# Shaping a nanobody against a cold-shock domain protein

The target is a protein containing a cold-shock domain (CSD), a small fold known for binding single-stranded nucleic acids.

Target sequence: MATGTMKKRVEGKDFRFITPDEGGNDLFSFKDAYPGETPEDKKKYMDDLNEGDKVSFDVEQSEKGPRAVDIKRAE

Starting nanobody: EVQLVESGGGVVQPGGSLRLSCVASRIDVRYRGMAWYRQTPGNQRDWLATIVLAIYIEYADSVKGRFTVSRDNAKNTVYLQMNSLRPEDTALYYCRDENDDYWGQGTLVTVSS

Backbone model:
């Protein structure tokens, strides 16, 4: 489990970037990685996070590149 | 300082093709949300395409099927291949880094007979 901060919204898009606290490149996250019962709930959770808000997450590695998953607000 | 430098614009006839380039410095395009926009006089910039890693590629409906975004990581360069160009594609084309809101200077594309 890792922690980081939310970057600014990319208006009109279903993704956001996260700056990891431990350093390295920004991480891509798609709305499906956020909490919620429906796709709309997940999107709303993602969109309600402000730039600078703290989050916890896991990093999923793949041949297509790294991304943040299981994202939640953190303190 | 981060710089994004677009090139490849020019004058082309309807139905023609152009390939735009965006060479980046001081950021690594591999890990960034890189996008293309265009702007006509008196209007806001219109989003065209976004590429992130090998995970995410998306196009605006107006260019889907005609434009292709791609990336050459070794050259730190993002491309926009524009096919089947129409007069309404005439615009100043911009490259953007979505992570930190860096913009290039733009490259002019004119589609006319």
């Amino acid at each position: 489990m890792a922690t980081g901060t939310m970057k600014k919204r990319v208006e009109g898009k279903d993704f956001r970037f996260i700056t990891p606290d431990e350093g390295g490149n920004d991480l891509f996250s798609f709305k499906d990685a956020y909490p919620g019962e429906t796709p709309e709930d997940k999107k709303k959770y993602m969109d309600d996070l402000n730039e600078g808000d703290k989050v916890s997450f896991d990093v999923e590695q793949s041949e297509k590149g790294p991304r943040a998953v299981d994202i939640k607000r953190a303190e | 300082e981060v710089q994004l430098v677009e090139s490849g614009g020019g004058v082309v006839q309807p139905g023609g093709s152009l390939r735009l380039s965006c060479v980046a410095s001081r950021i690594d395009v591999r890990y960034r949300g890189m996008a293309w926009y265009r702007q006509t006089p008196g209007n806001q910039r219109d989003w065209l395409a976004t590429i992130v890693l090998a995970i995410y590629i998306e196009y605006a409906d107006s260019v889907k099927g005609r434009f292709t975004v791609s990336r050459d990581n070794a050259k730190n360069t993002v491309y926009l291949q524009m096919n089947s160009l129409r007069p309404e594609d005439t615009a100043l084309y911009y490259c953007r880094d979505e992570n930190d809101d860096y913009w290039g200077q733009g490259t002019l594309v004119t589609v006319s007979s």

The site centers on the target's strand residues Phe15, Phe17, Phe28 and Phe30, bordered by charged residues including Lys7, Lys8, Lys13, Asp26, Lys64 and Arg67. Numbering runs sequentially along each chain, without an antibody scheme.

All structures and binding effects here are computed, not measured. Each variant mutates the baseline, the best binder so far, and is compared with it.

## Variant 1

Binder Arg32 grazes target Phe17, Leu53 rests on target Gly65, and Asp101 pairs with target Lys8. Do R32G, L53A and D101E make a better binder?

Prediction: No, a far worse one. No reliable complex emerges, so contacts cannot identify the cause.

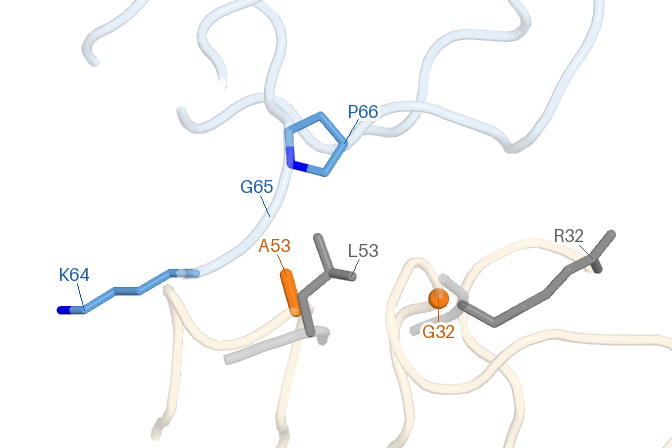
L53A and R32G, with old side chains gray, new ones orange, and target Lys64, Gly65 and Pro66 blue. Dashes in these pictures mark polar contacts in a single prediction; the description keeps to bonds found in a majority of the models.

## Variant 2

Binder Thr50 brushes target Lys13 and Phe15, Glu98 meets target Val10, and Asp100 pairs with target Lys7. Would T50P, E98A and D100V make binding worse or better?

Prediction: Far worse, with no dependable pose. Proline may distort the backbone, or the lost salt bridge may matter.

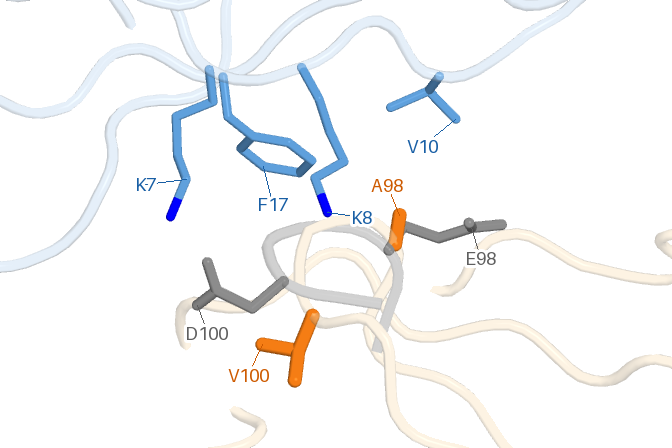
E98A and D100V, overlaid on the baseline pose, with target Lys7, Lys8 and Val10.

## Variant 3

Binder Tyr56 lies against target Phe15 and Phe28, Glu58 pairs with target Lys13, and Asn99 contacts target Phe17 and Asp26. Do Y56E, E58L and N99A yield a better or a worse binder?

Prediction: A far worse binder, of uncertain placement. Putting a charge against phenylalanines is one plausible cost.

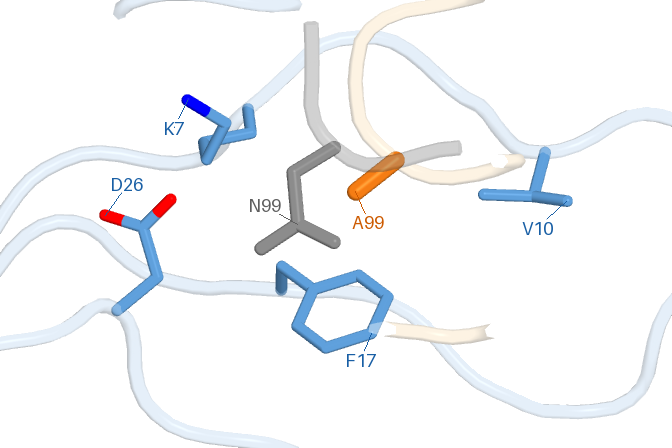
N99A with target Phe17 and Asp26.

## Variant 4

Binder Arg32 and Gly33 skim target Phe17, while Ile55 sits against target Phe28, Lys64 and Arg67. Would R32K, G33A and I55A hurt binding?

Prediction: Yes, badly. No clear pose remains, possibly because alanine cannot fill isoleucine's space, though no mutation is isolated.

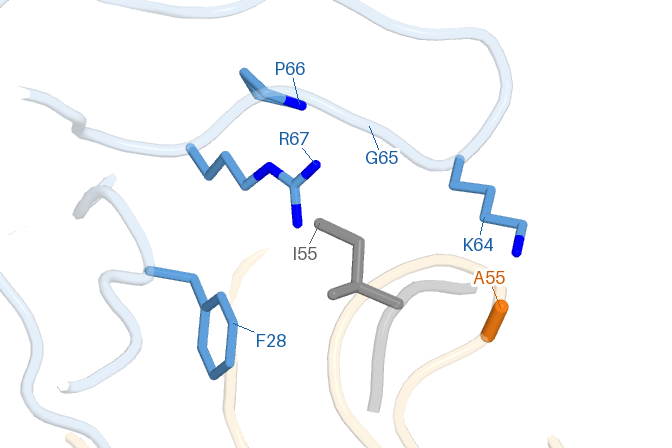
I55A, overlaid on the baseline pose, with target Phe28, Lys64 and Arg67.

## Variant 5

Binder Thr50, in CDR2, only brushes target Lys13 and Phe15. Does T50P alone make a better binder?

Prediction: No, a worse one. Pro50 holds no steady contact. Although binder Tyr56 gains target Phe30, Ala54 loses its backbone hydrogen bond to target Lys64, and Glu58 its salt bridge to target Lys13. Proline, rigid and lacking a backbone NH, probably shifts CDR2.

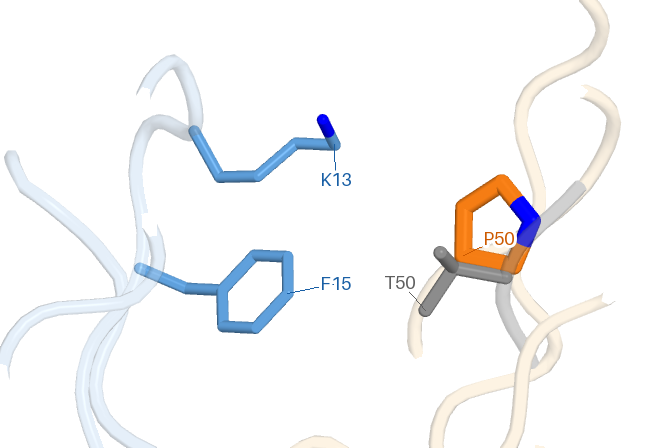
T50P with target Lys13 and Phe15.

## Variant 6

Would T50Y, enlarging that same lightly engaged threonine, make binding worse or better?

Prediction: Worse. Binder Tyr50 presses against target Val10, Lys13 and Phe15, and Leu53 reaches target Phe28. These added contacts do not explain the decline.

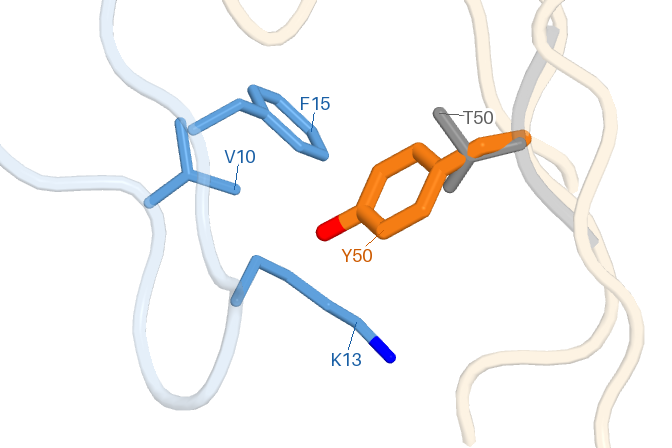
T50Y with target Val10, Lys13 and Phe15.

## Variant 7

Binder Gly33 skims target Phe17, Ile55 meets target Phe28, Lys64 and Arg67, and Glu58 pairs with target Lys13. Do G33Y, I55V and E58G yield a better or a worse binder?

Prediction: A far worse binder, without a trustworthy pose. One possibility is that tyrosine cannot fit where glycine sits.

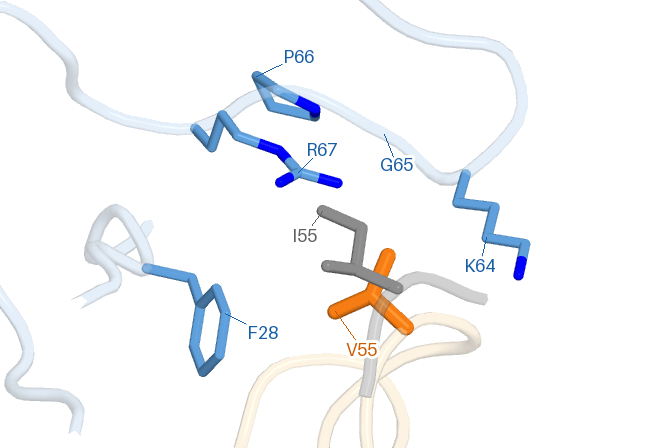
I55V with target Phe28, Lys64 and Arg67.

## Variant 8

Binder Asn99, in CDR3, rests on target Phe17 and hydrogen-bonds to target Asp26. Would N99R hurt binding?

Prediction: Yes, severely, leaving no reliable complex. Arginine could in principle pair with aspartate, but may be too long here or be repelled by target Lys7.

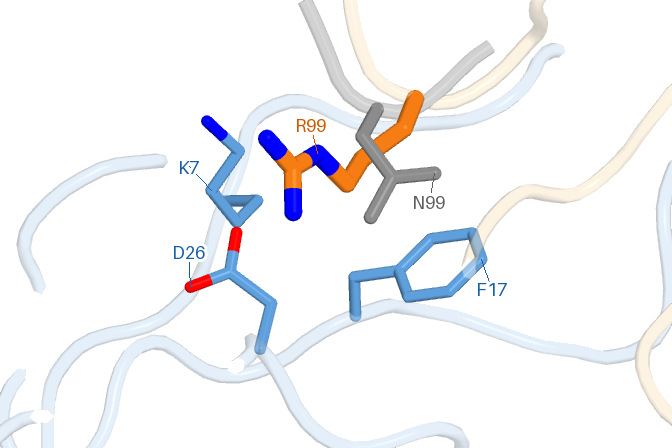
N99R with target Lys7, Phe17 and Asp26.

## Variant 9

Binder Leu53 and Ile55 together cover target Phe28, Lys64, Gly65 and Arg67, while Asn99 meets target Phe17 and Asp26. Do L53N, I55G and N99Q make a better binder?

Prediction: No, a worse one. Gln99 keeps both partners and adds target Lys7, but Asn53 and Gly55 scarcely reach the target. Losing the side chain at 55 probably costs more than binder Ala54 recovers through new contacts with target Phe28 and Arg67.

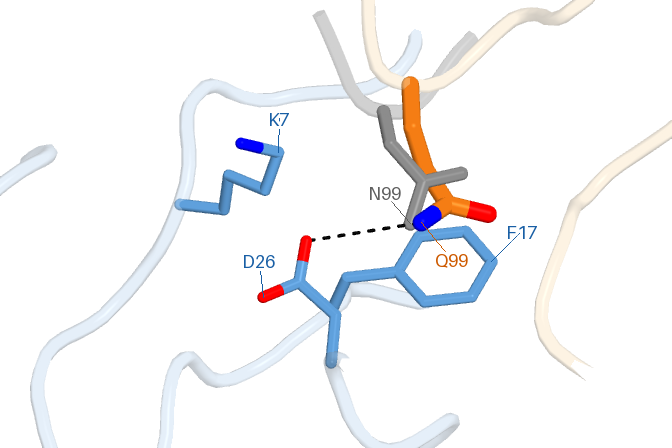
N99Q with target Lys7, Phe17 and Asp26.

## Variant 10

Binder Glu58, in CDR2, forms a salt bridge with target Lys13. Would E58Q make binding worse or better?

Prediction: Neither, so the baseline stands. Gln58 has no lasting contact, while binder Thr50 and Tyr56 settle onto target Phe15 and Phe30, respectively. The salt bridge seems dispensable, or the new packing offsets its loss.

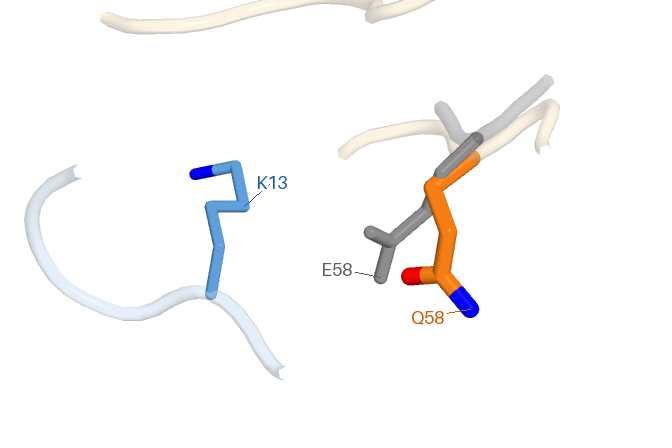
E58Q with target Lys13.

## Variant 11

Binder Tyr31 touches target Asn25, Gly33 skims target Phe17, and Tyr56 meets target Phe15 and Phe28. Do Y31S, G33K and Y56F yield a better or a worse binder?

Prediction: A far worse binder, with no settled placement. Crowding at 33 or the missing hydroxyl at 56 could contribute.

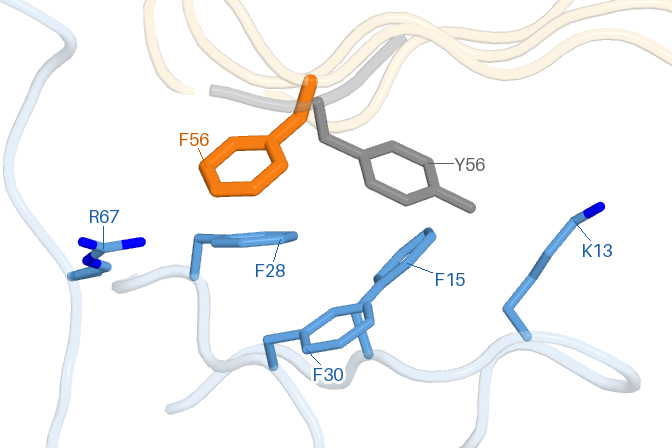
Y56F, overlaid on the baseline pose, with target Phe15, Phe28 and Phe30.

## Variant 12

Binder Val52, in CDR2, nestles against target Phe17 and Phe28. Would V52W hurt binding?

Prediction: Yes, greatly. No convincing pose survives, suggesting that tryptophan is too large for this hydrophobic spot.

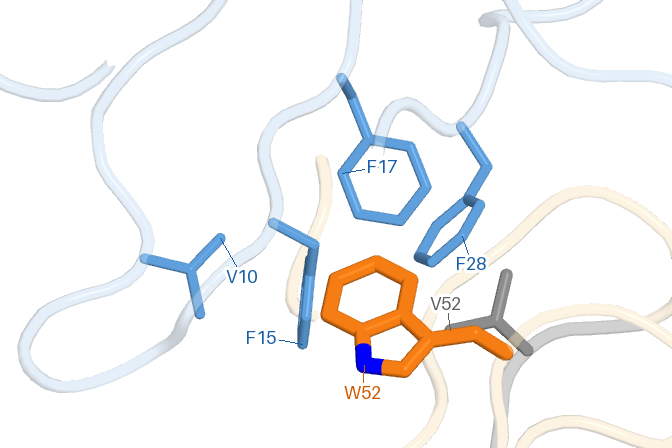
V52W, overlaid on the baseline pose, with target Phe17 and Phe28.

## Variant 13

Binder Tyr31, Leu53 and Glu58 contact target Asn25, Gly65 and Lys13, respectively. Do Y31R, L53F and E58V make a better binder?

Prediction: No, a far worse one. Arg31 keeps target Asn25, Phe53 reaches target Phe28 and Pro66, and Val58 loses the salt bridge. Since E58Q tolerates that loss, the contacts leave the drop unexplained.

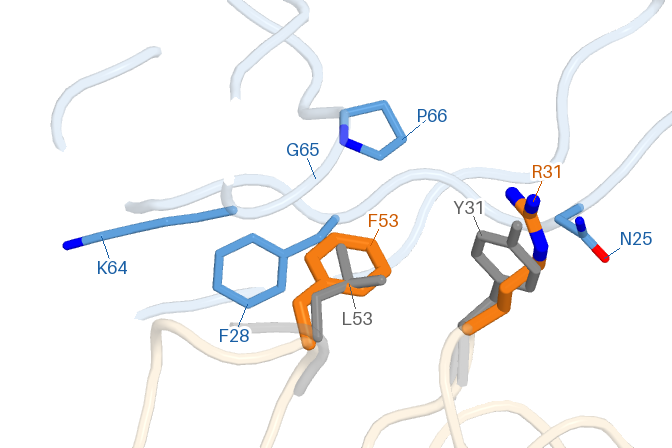
L53F and Y31R with target Asn25, Phe28 and Pro66.

## Variant 14

Binder Tyr31 touches target Asn25, Leu53 rests on target Gly65, and Ile55 meets target Phe28, Lys64 and Arg67. Would Y31S, L53N and I55L make binding worse or better?

Prediction: Better, and all three enter the baseline. Ser31 keeps its partner, Asn53 hydrogen-bonds to target Lys64's backbone, and Leu55 adds target Gly65 to isoleucine's contacts. Binder Tyr56 gains target Phe30. Variant 9 also carries L53N, so the contrast hints that hydrophobic bulk at 55 matters, without isolating it.

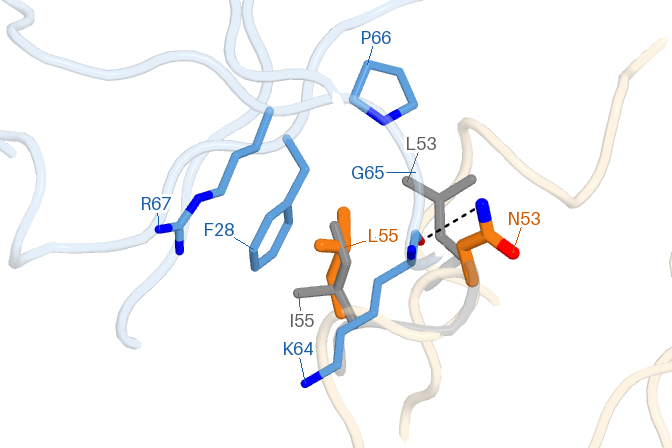
I55L and L53N with target Phe28, Lys64, Gly65 and Arg67.

## Variant 15

Binder Gly33 skims target Phe17, Ala54 bonds to target Lys64's backbone, and Tyr56 spans target Phe15, Phe28 and Phe30. Do G33F, A54W and Y56N yield a better or a worse binder?

Prediction: A far worse binder, lacking a reliable pose. The added rings may clash, and asparagine probably cannot replace tyrosine's aromatic packing.

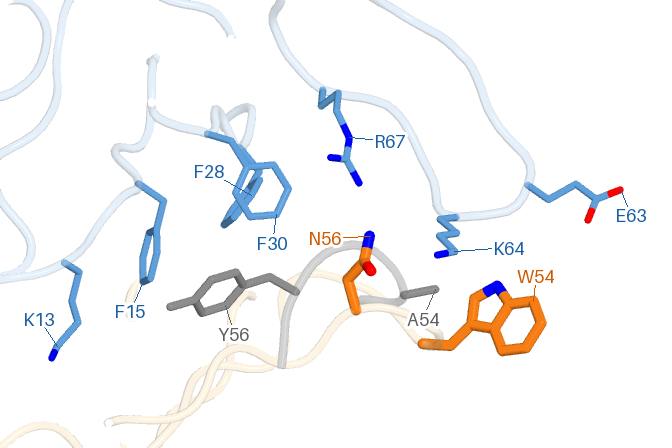
Y56N and A54W with target Phe15, Phe28, Phe30 and Lys64.

## Variant 16

Binder Asp28 grazes target Asn25, Asn53 bonds to target Lys64, and Glu98 touches target Val10 and makes a backbone hydrogen bond to target Lys8. Would D28N, N53Y and E98L hurt binding?

Prediction: No, they should help, and all join the baseline. Asn28 has no steady partner. Tyr53 hydrogen-bonds to target Asp26's backbone and covers target Gly65 and Pro66, while Leu98 meets target Val10 and Phe15. Binder Leu55 gains a backbone bond with target Lys64. Fuller coverage of nonpolar surface may explain the shared gain.

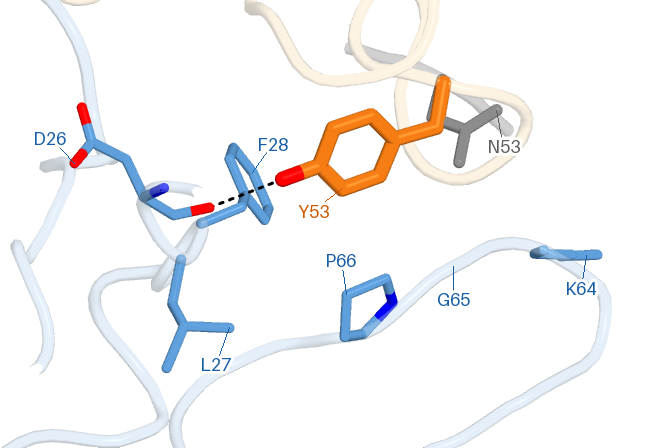
N53Y with target Asp26, Gly65 and Pro66.

## Variant 17

Binder Asp101, in CDR3, forms a salt bridge with target Lys8. Does D101L make a better binder?

Prediction: Yes, it does, and the baseline takes it on. Leu101 lies against the same lysine. Lysine's long hydrocarbon stem can support hydrophobic packing, which may be worth more than a charge pair competing with water.

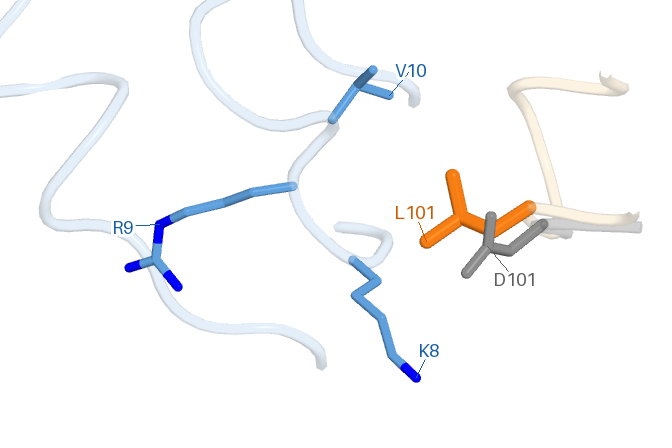
D101L with target Lys8, Arg9 and Val10.

## Variant 18

Binder Ser31, Ala54 and Leu101 rest against target Asn25, Lys64 and Lys8, respectively. Would S31G, A54S and L101D make binding worse or better?

Prediction: Worse. Gly31 hardly reaches the target, Ser54 keeps alanine's contacts, and Asp101 restores the salt bridge. Reversing D101L probably accounts for some of the loss.

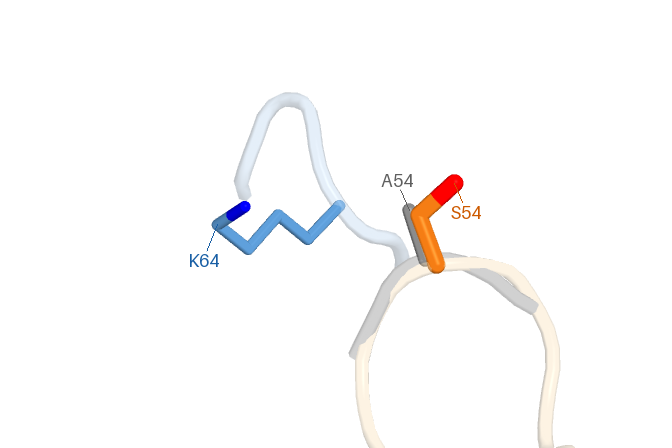
A54S with target Lys64.

## Variant 19

Binder Thr50 now rests on target Phe15, Glu58 has no steady partner, and Arg96 grazes target Val10. Do T50V, E58D and R96S yield a better or a worse binder?

Prediction: A far worse binder. Val50 keeps its contact, while Asp58 and Ser96 hold none. Binder Asp100 approaches the like-charged target Asp26, but these modest changes do not explain so large a fall.

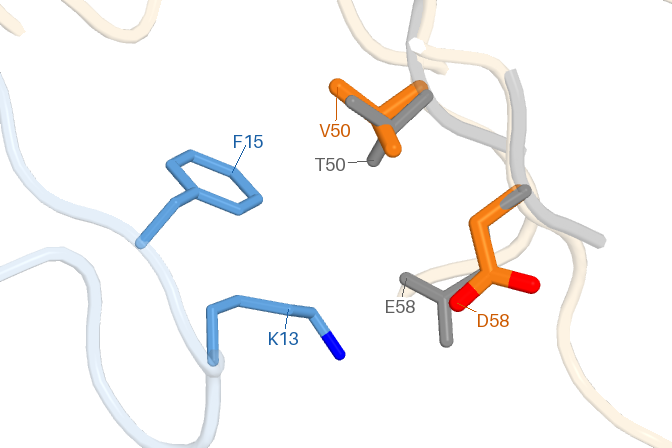
T50V and E58D with target Lys13 and Phe15.

## What the target wants

The best design is variant 17, carrying D28N, Y31S, L53Y, I55L, E98L and D101L. It is predicted to bind far better than the start, with a confidently modelled interface.

Final sequence: EVQLVESGGGVVQPGGSLRLSCVASRINVRSRGMAWYRQTPGNQRDWLATIVYALYIEYADSVKGRFTVSRDNAKNTVYLQMNSLRPEDTALYYCRDLNDLYWGQGTLVTVSS

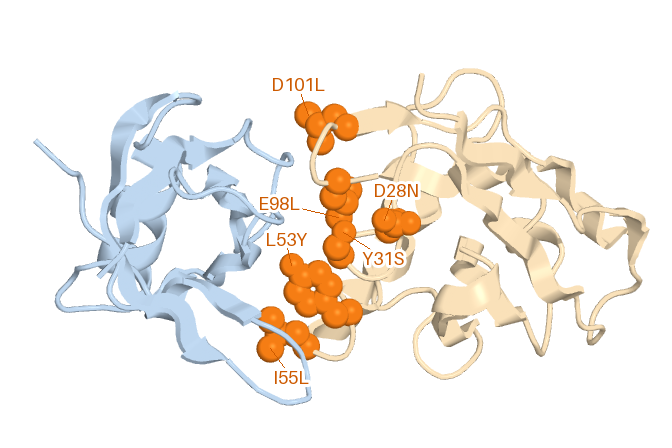
The final complex, with the target pale blue, the binder pale orange, and side chains that differ from the start as orange spheres.

The predictions favor a binder whose CDR2 covers the target's phenylalanines with compact Val52, aliphatic Leu55 and aromatic Tyr56. Backbone hydrogen bonds from binder Ala54 and Leu55 hold target Lys64, while binder Tyr53 combines packing against target Pro66 with a bond to target Asp26.

In CDR3, they favor hydrophobic Leu98 against target Val10 and Phe15, and Leu101 along target Lys8, the only gain traced to a single mutation. Between these, the binder keeps the neutral amide of Asn99 against target Phe17 and Asp26, and acidic Asp100 against target Lys7. A salt bridge to target Lys13 appears optional.

They disfavor proline or tyrosine at binder position 50, tryptophan at 52 and arginine at 99. Every variant that replaces binder Gly33 or Tyr56, or shrinks residue 55, is also predicted to bind worse, although those mutations always come with others.